# Designing an antibody Fv against archaeal Alba

Target, the archaeal DNA/RNA-binding protein Alba: MTDTPIRNQQHNEKFKSETNEIFIGNKPFMKYVVASLMQLQKQENKEAVIKARGKFISRAVDIAEVTKKKLKETDNLELKEEIKIGTDSFKNTEGKDINVSTIDILLRKQ

Starting Fv, numbered sequentially along each chain: VH: QVQLQESGPGLVKPSETLSLTCTVSGFSVSSYAGHWVRQAPGKGLEWLGVILTSGSTSYNTPFTSRLTISVDTSKNQFSLKLSSVTAADTAVYYCARATFLLFAHWGQGTLVTVSS VL: EIVLTQSPDFQSVTPKEKVTITCRASQSVYGLLHWYQQKPDQSPKLLIKHASTLVSGIPSRFSGSGSGTDFTLTINSLEAEDAATYYCQQLLFFTSTFGQGTKLEIK

Structure prediction before any mutation:
């Protein structure tokens, strides 16, 4: 049984430059790292938020760690991180209620 | 204001070592990755290598046996040494600073001629 | 190694015309493709960063587009001062490559 929402759920649709949130899904790993770096390079942004659900949570952690390493090595920039966990509820393709774990990883410039 | 300036001998004999220094101001060499790029007369830009904030280096493959990039934090400089030069190493040499995966600042460049 | 291939290598252009230069990467560089202008005896000057972001102080006739492997630099209404050589560049993993360059001349 798939836990994919019935409709209107597209993790990758949320890479728009108008938000500092990066929603992790099935795209190539480096795409998310690059998106995070591009948000952090903007002078007006104090943070980038890496967000994931369920099976993508471990991937979100990996993306955050690689992003931190790259900025340390190129800019000697140390990012402060805060982690928030939670639960989302939705209906699956069969109409059943599903609860799924979530993570928000906040990467902040100091 | 951020500035980078290359310096070193303009003429180097074949088989000797080409040695250049990039003197920087407006930032610390320990805070940003430093890059070297060259351009042979009439040719395109060629990336040579980088020294990262950790002191780690990475070199373009053709140069791995001949190239050394180093940093001197006390003088706010990073340097290039290219050994066993030939006429093919005649070029304008640039240093550059990377930020967020971008070469935002370049030196003016210095011509090095390899000739007897 | 990521290879960047520009097209064309050379173009002779009449002022006021639209110019399109392409850069193709051998593997995805995502949005991390930059465009430089270089005039004789000068260091390269950054025009476009991150595929499409115009650098402050660069005339609005310059624009960039593309993502992944295929990128385009466009000059709308070429000016005489735009005669130069143009390079694309990527810096994805601590290493960098440049395209071979595109030389624009005025007819």

All structures and binding changes here came from a computer model's assessment of each variant, not from measurement.

## The VH loops and the VL edge

Step 1. Taken on its own, VH L101Q appeared to favor binding in the prediction, and it became the baseline. The leucine in CDR-H3 had only grazed target L37 and T74. Glutamine rested against L37 and hydrogen-bonded to T74, while neighboring VH F100 gained contact with target L37 and L77. A carbon stem ending in an amide probably suited this spot between a hydrophobic residue and a polar one.

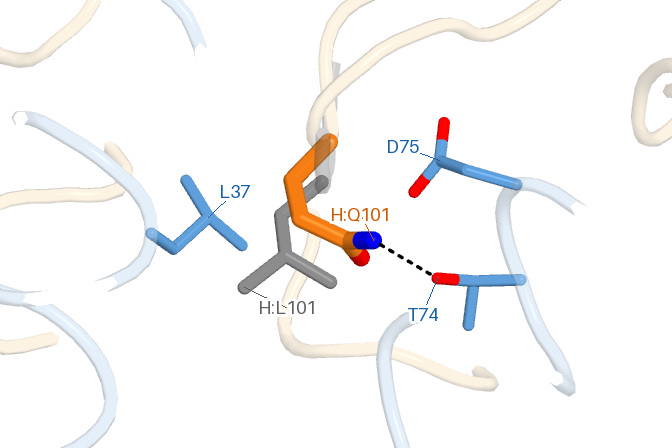
VH L101Q, with the old side chain in gray, the new one in orange, and target L37, T74 and D75 in blue. Throughout, dashed lines are the polar contacts of just the one model drawn; the description keeps to bonds found in a majority of the models.

Step 2. The replacements under evaluation were VH T53L/VL K49T, and the result was a far looser predicted binder than the baseline. VH T53 in CDR-H2 had hydrogen-bonded to the backbone of target K72 and E73, while framework residue VL K49 had hardly reached target Q41. The variant could not be placed reliably and was dropped. Losing the threonine hydroxyl was a plausible cause, but neither replacement was tested alone.

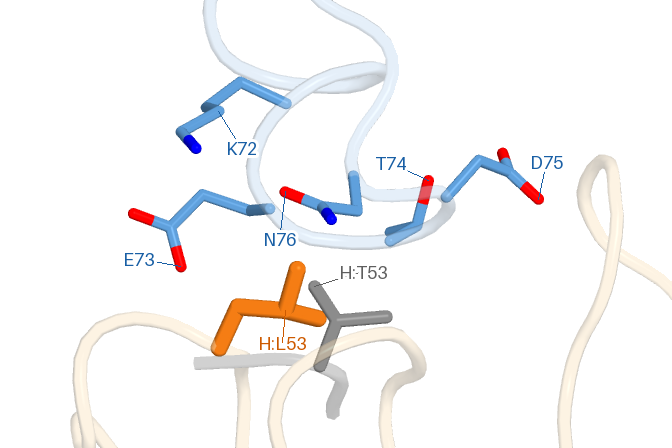
VH T53L with target K72, E73, T74, D75 and N76.

Step 3. In CDR-L3, VL F93L weakened predicted binding and was not kept. The phenylalanine had lain against target M30, V33, L37 and K70. Leucine retained only the M30 packing, along with a backbone hydrogen bond to K70. Despite new contacts in CDR-H1 and CDR-H2, VH Q101 lost its hold on target L37 and T74. The smaller side chain seemed unable to span this largely hydrophobic patch.

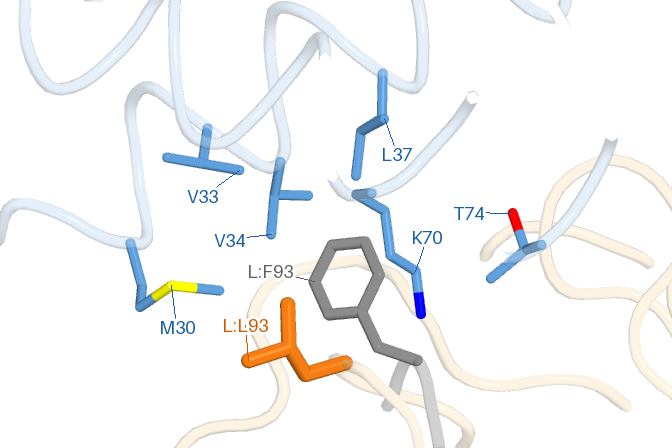
VL F93L with target M30, V33, V34, L37, K70 and T74.

Step 4. Taken together, VH S54R/VL L32P appeared to disfavor binding strongly in the model, so the baseline stood. The CDR-H2 serine had brushed target E73, whereas arginine lay against target K72, bringing two positive charges together. In CDR-L1, proline gave up most of the leucine's contact with target V34, and VL Y30 lost that residue too. Charge repulsion, poorer packing or both could have been responsible.

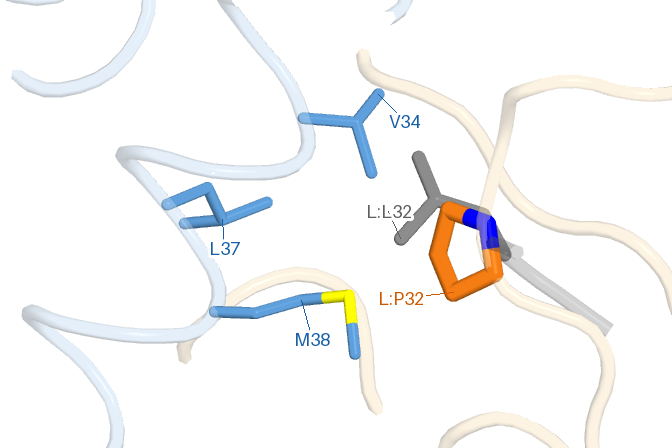
VL L32P with target V34, L37 and M38.

## Around the target's K70–D75 helix

Step 5. VH A98N was evaluated next and gave a tighter predicted binder, which became the baseline. Alanine in CDR-H3 had made only glancing contact with target D75, while the longer asparagine settled against T74. VH A33 and T53 also gained packing with that threonine, and VH S31 formed a backbone hydrogen bond with target N76. The closer fit apparently outweighed the loss of contact between VH F100 and target L37.

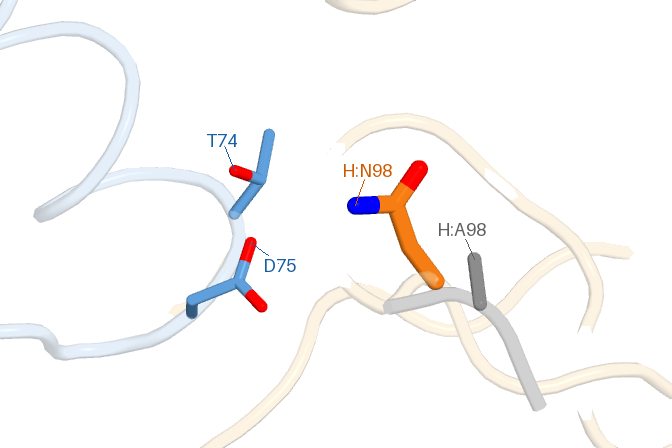
VH A98N with target T74 and D75.

Step 6. Across both chains, VH Y32I/G34L/L52I and VL F94Y strengthened predicted binding, and all were carried forward. VL F94 in CDR-L3 had touched target K70, E73 and T74. Tyrosine concentrated on E73 and added a hydrogen bond, a natural role for its hydroxyl. VH I52 in CDR-H2 packed against the same glutamate, which leucine had only skimmed.

In CDR-H1, VH I32 largely surrendered the tyrosine's contact with target D75, and VH position 34 had no steady contact before or after. Elsewhere, VH N98 gained a hydrogen bond to the target T74 backbone, while contacts with target N76 were lost. The gain could not be assigned to any one replacement.

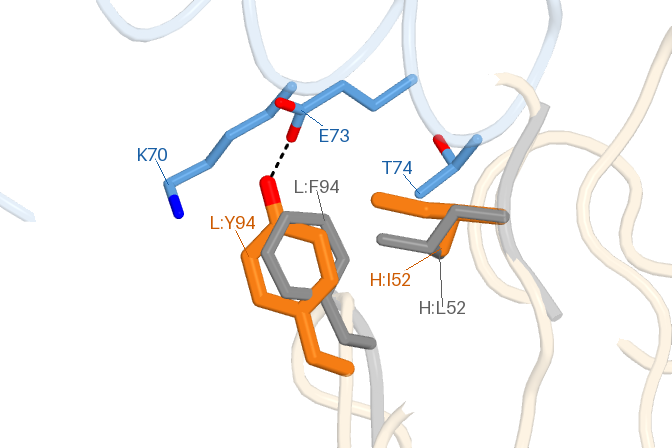
VL F94Y and VH L52I with target K70, E73 and T74.

Step 7. By itself, VL Y94W appeared to disfavor modelled binding sharply, and it was discarded. Tryptophan leaned on target E73 and T74 but lacked the tyrosine's hydrogen bond. VH N98 lost its bond to the target T74 backbone, VH Q101 left target L37, and VL F93 left target V33. These wider losses suggested that the bulkier ring disturbed its surroundings.

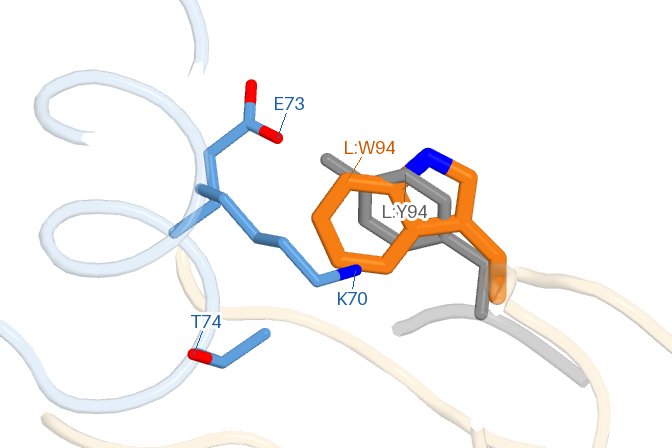
VL Y94W with target K70, E73 and T74.

Step 8. The pair evaluated was VH N98E/VL Y94T, which gave a looser predicted binder and was not retained. VH N98 had hydrogen-bonded to target D75 and the T74 backbone, but glutamate merely rested on T74. The short threonine at VL 94 lost target E73 and scarcely reached K70, and VL F93 slipped off target V33 and L37. Both replaced positions lost hydrogen bonds, so either might have contributed.

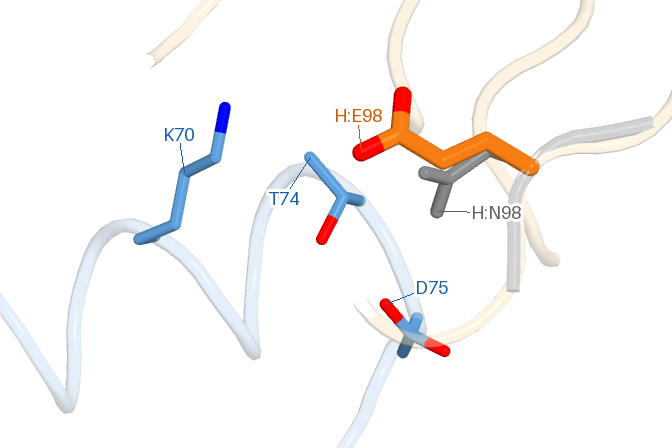
VH N98E with target K70, T74 and D75.

Step 9. As a pair of acidic replacements, VH N98E/VL Y94D greatly weakened predicted binding, leaving the baseline in place. Glutamate again traded hydrogen bonds for packing against target T74, and aspartate lost target E73 while only brushing K70. The Fv also shifted on the target, with VH Q101 losing its bond to T74 and VL F93 losing V33 and L37. Adding two negative charges near target E73 and D75 may have been unfavorable.

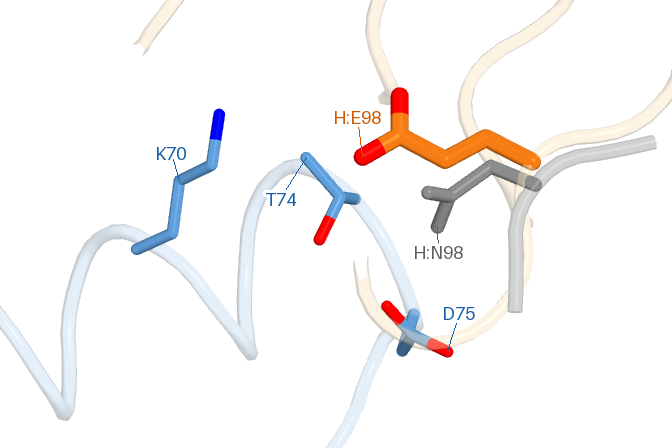
VH N98E alongside target K70, T74 and D75.

Step 10. Taken alone, VH A33N appeared to disfavor binding heavily in the prediction and was rejected. This CDR-H1 alanine had nestled against target T74, and their backbones had shared a hydrogen bond. No dependable pose emerged for the variant, so its contacts offered no explanation. One inference was that such a close backbone approach left little room for a larger side chain.

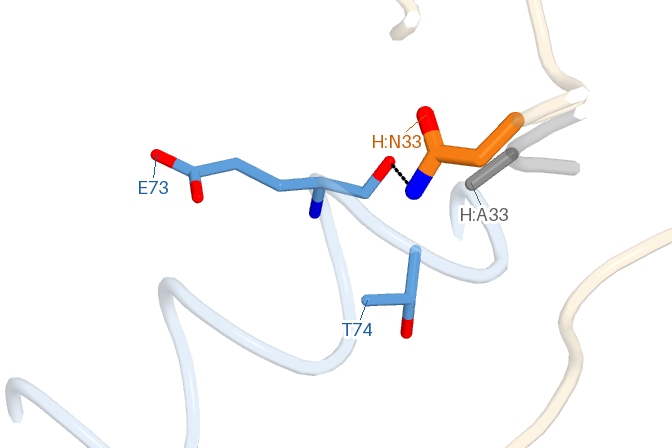
VH A33N with target E73 and T74.

Step 11. Under evaluation were VH A33K/I52H and VL G31I/K49S, and the resulting Fv was predicted to bind far more loosely. None was kept. In the baseline, VH A33 and I52 had engaged target T74 and E73 respectively, whereas VL G31 in CDR-L1 and framework VL K49 had only skirted target M38 and Q41. The variant's placement was again uncertain. Crowding at VH 33 would fit step 10, although the other replacements could also have mattered.

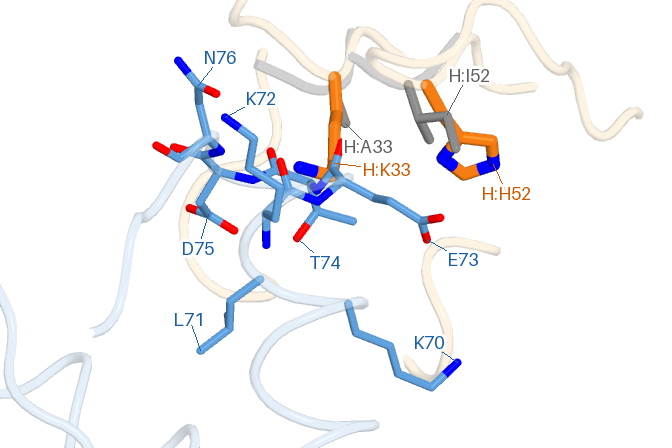
VH A33K/I52H, laid onto the earlier design's pose, with target K70, L71, K72, E73, T74, D75 and N76.

## CDR-L1 and CDR-H1

Step 12. In CDR-L1, VL L32Y weakened predicted binding by a wide margin and was dropped. Leucine had packed against target V34 alone, and tyrosine reached M38 and Q41 as well. Across the interface, however, VH N98 lost its hydrogen bonds to target T74 and D75, and VH F100 lost target L40. The extra local contact seemed to come at the expense of the VH fit.

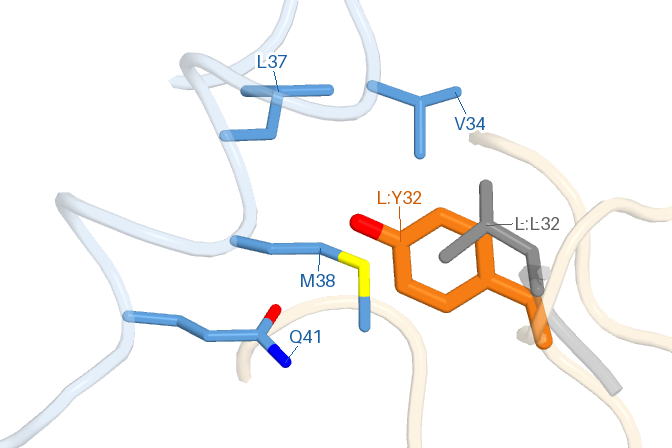
VL L32Y with target V34, L37, M38 and Q41.

Step 13. On its own, the reversion VH I32Y appeared binding-neutral in the model, and the baseline kept isoleucine. Tyrosine restored packing against target D75, which isoleucine had only grazed, and the backbone bond between VH S31 and target N76 returned. VL F93 meanwhile exchanged target L37 for V34. Either side chain seemed acceptable here, suggesting that VH Y32I had not been essential to the gain in step 6.

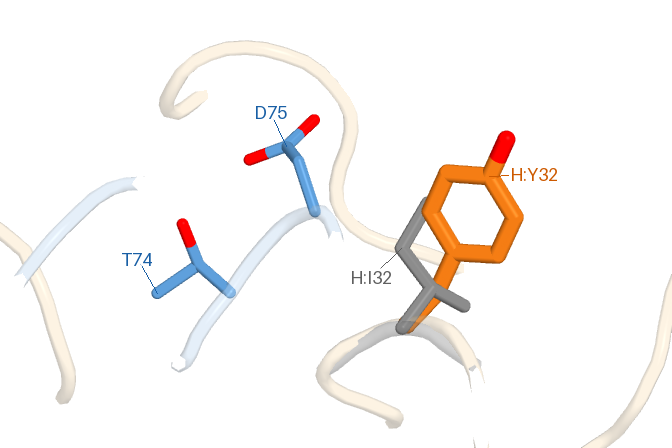
VH I32Y with target T74 and D75.

## Beside target E73 and D75

Step 14. VL Y94E was the replacement evaluated, and it was predicted to bind about as tightly as the baseline, which retained tyrosine. Glutamate gave up the hydrogen bond to target E73 and sat near its negative charge, but formed a salt bridge with target K70. These effects may have cancelled. The shorter aspartate in step 9 had made no such bridge, although it had been accompanied by VH N98E.

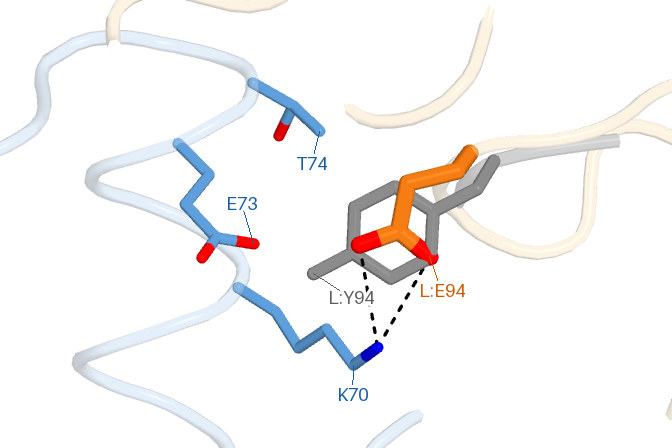
VL Y94E with target K70, E73 and T74.

Step 15. As a single replacement, VH N98E greatly weakened predicted binding and was not adopted. The asparagine's hydrogen bonds gave way to packing against target T74, with the new carboxylate close to that of D75. VH Q101 also lost target L37 and T74. Glutamate probably suffered both from repulsion and from lacking a hydrogen-bond donor. This replacement could have accounted for the losses in steps 8 and 9, though the contacts did not clearly explain the milder loss alongside VL Y94T.

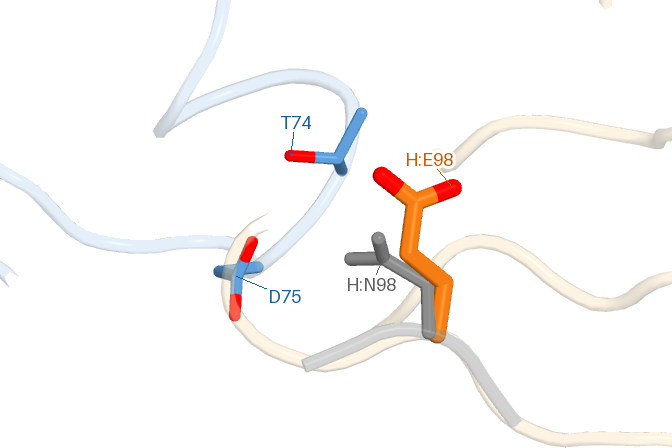
VH N98E with target T74 and D75.

Step 16. Taken together, VH S54T/L102Y appeared to favor binding in the prediction, and both entered the baseline. The CDR-H2 serine had no steady target contact, whereas threonine, with its extra methyl group, packed against target E73. VH position 102 in CDR-H3 made no steady contact as either residue, but nearby VH F100 gained target D75 and lost L40. The benefit could have come from the threonine directly, from an indirect effect of the tyrosine, or from both.

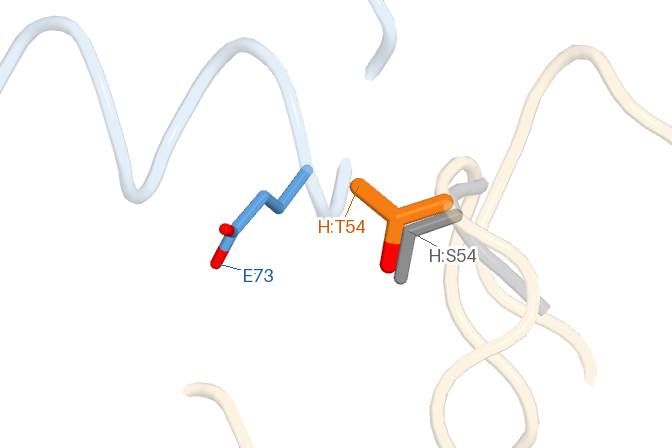
VH S54T with target E73.

## The whole interface

The best design was the one from step 16, predicted to bind far better than the starting Fv and modelled with a confident interface. It carried VH Y32I/G34L/L52I/S54T/A98N/L101Q/L102Y and VL F94Y.

Final Fv: VH: QVQLQESGPGLVKPSETLSLTCTVSGFSVSSIALHWVRQAPGKGLEWLGVIITTGSTSYNTPFTSRLTISVDTSKNQFSLKLSSVTAADTAVYYCARNTFQYFAHWGQGTLVTVSS VL: EIVLTQSPDFQSVTPKEKVTITCRASQSVYGLLHWYQQKPDQSPKLLIKHASTLVSGIPSRFSGSGSGTDFTLTINSLEAEDAATYYCQQLLFYTSTFGQGTKLEIK

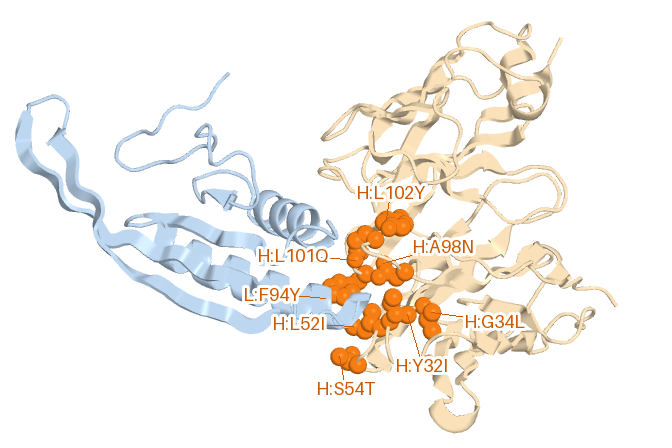
The whole final complex, with the target in pale blue, the binder in pale orange, and side chains that differ from the start as orange spheres.

The predictions favored a binder that held target K72–D75 through close, uncharged hydrogen-bonding groups. These came from a small VH A33 paired with the T74 backbone, VH T53 bonded to the K72 and E73 backbone, and amide side chains at VH N98 and Q101. VH I52, VH T54 and VL Y94 surrounded target E73, although each arrived with other replacements. VL 94 also tolerated a glutamate that reached target K70, and VH 32 accepted either isoleucine or tyrosine.

Along the target's M30–Q41 helix, the predictions favored hydrophobic side chains of matching size: an aromatic ring at VL F93, and leucine rather than tyrosine at VL 32. VL Y30, VL H50 and VH F100 supplied further packing but were never varied.

The models argued against glutamate at VH 98, enlarging VH A33, shrinking VL F93 and placing tryptophan at VL 94. VH T53L, VH S54R and VL L32P were also suspect, though tested only in combinations. Overall, the predictions favored added contact when it preserved the hydrogen bonds around target T74.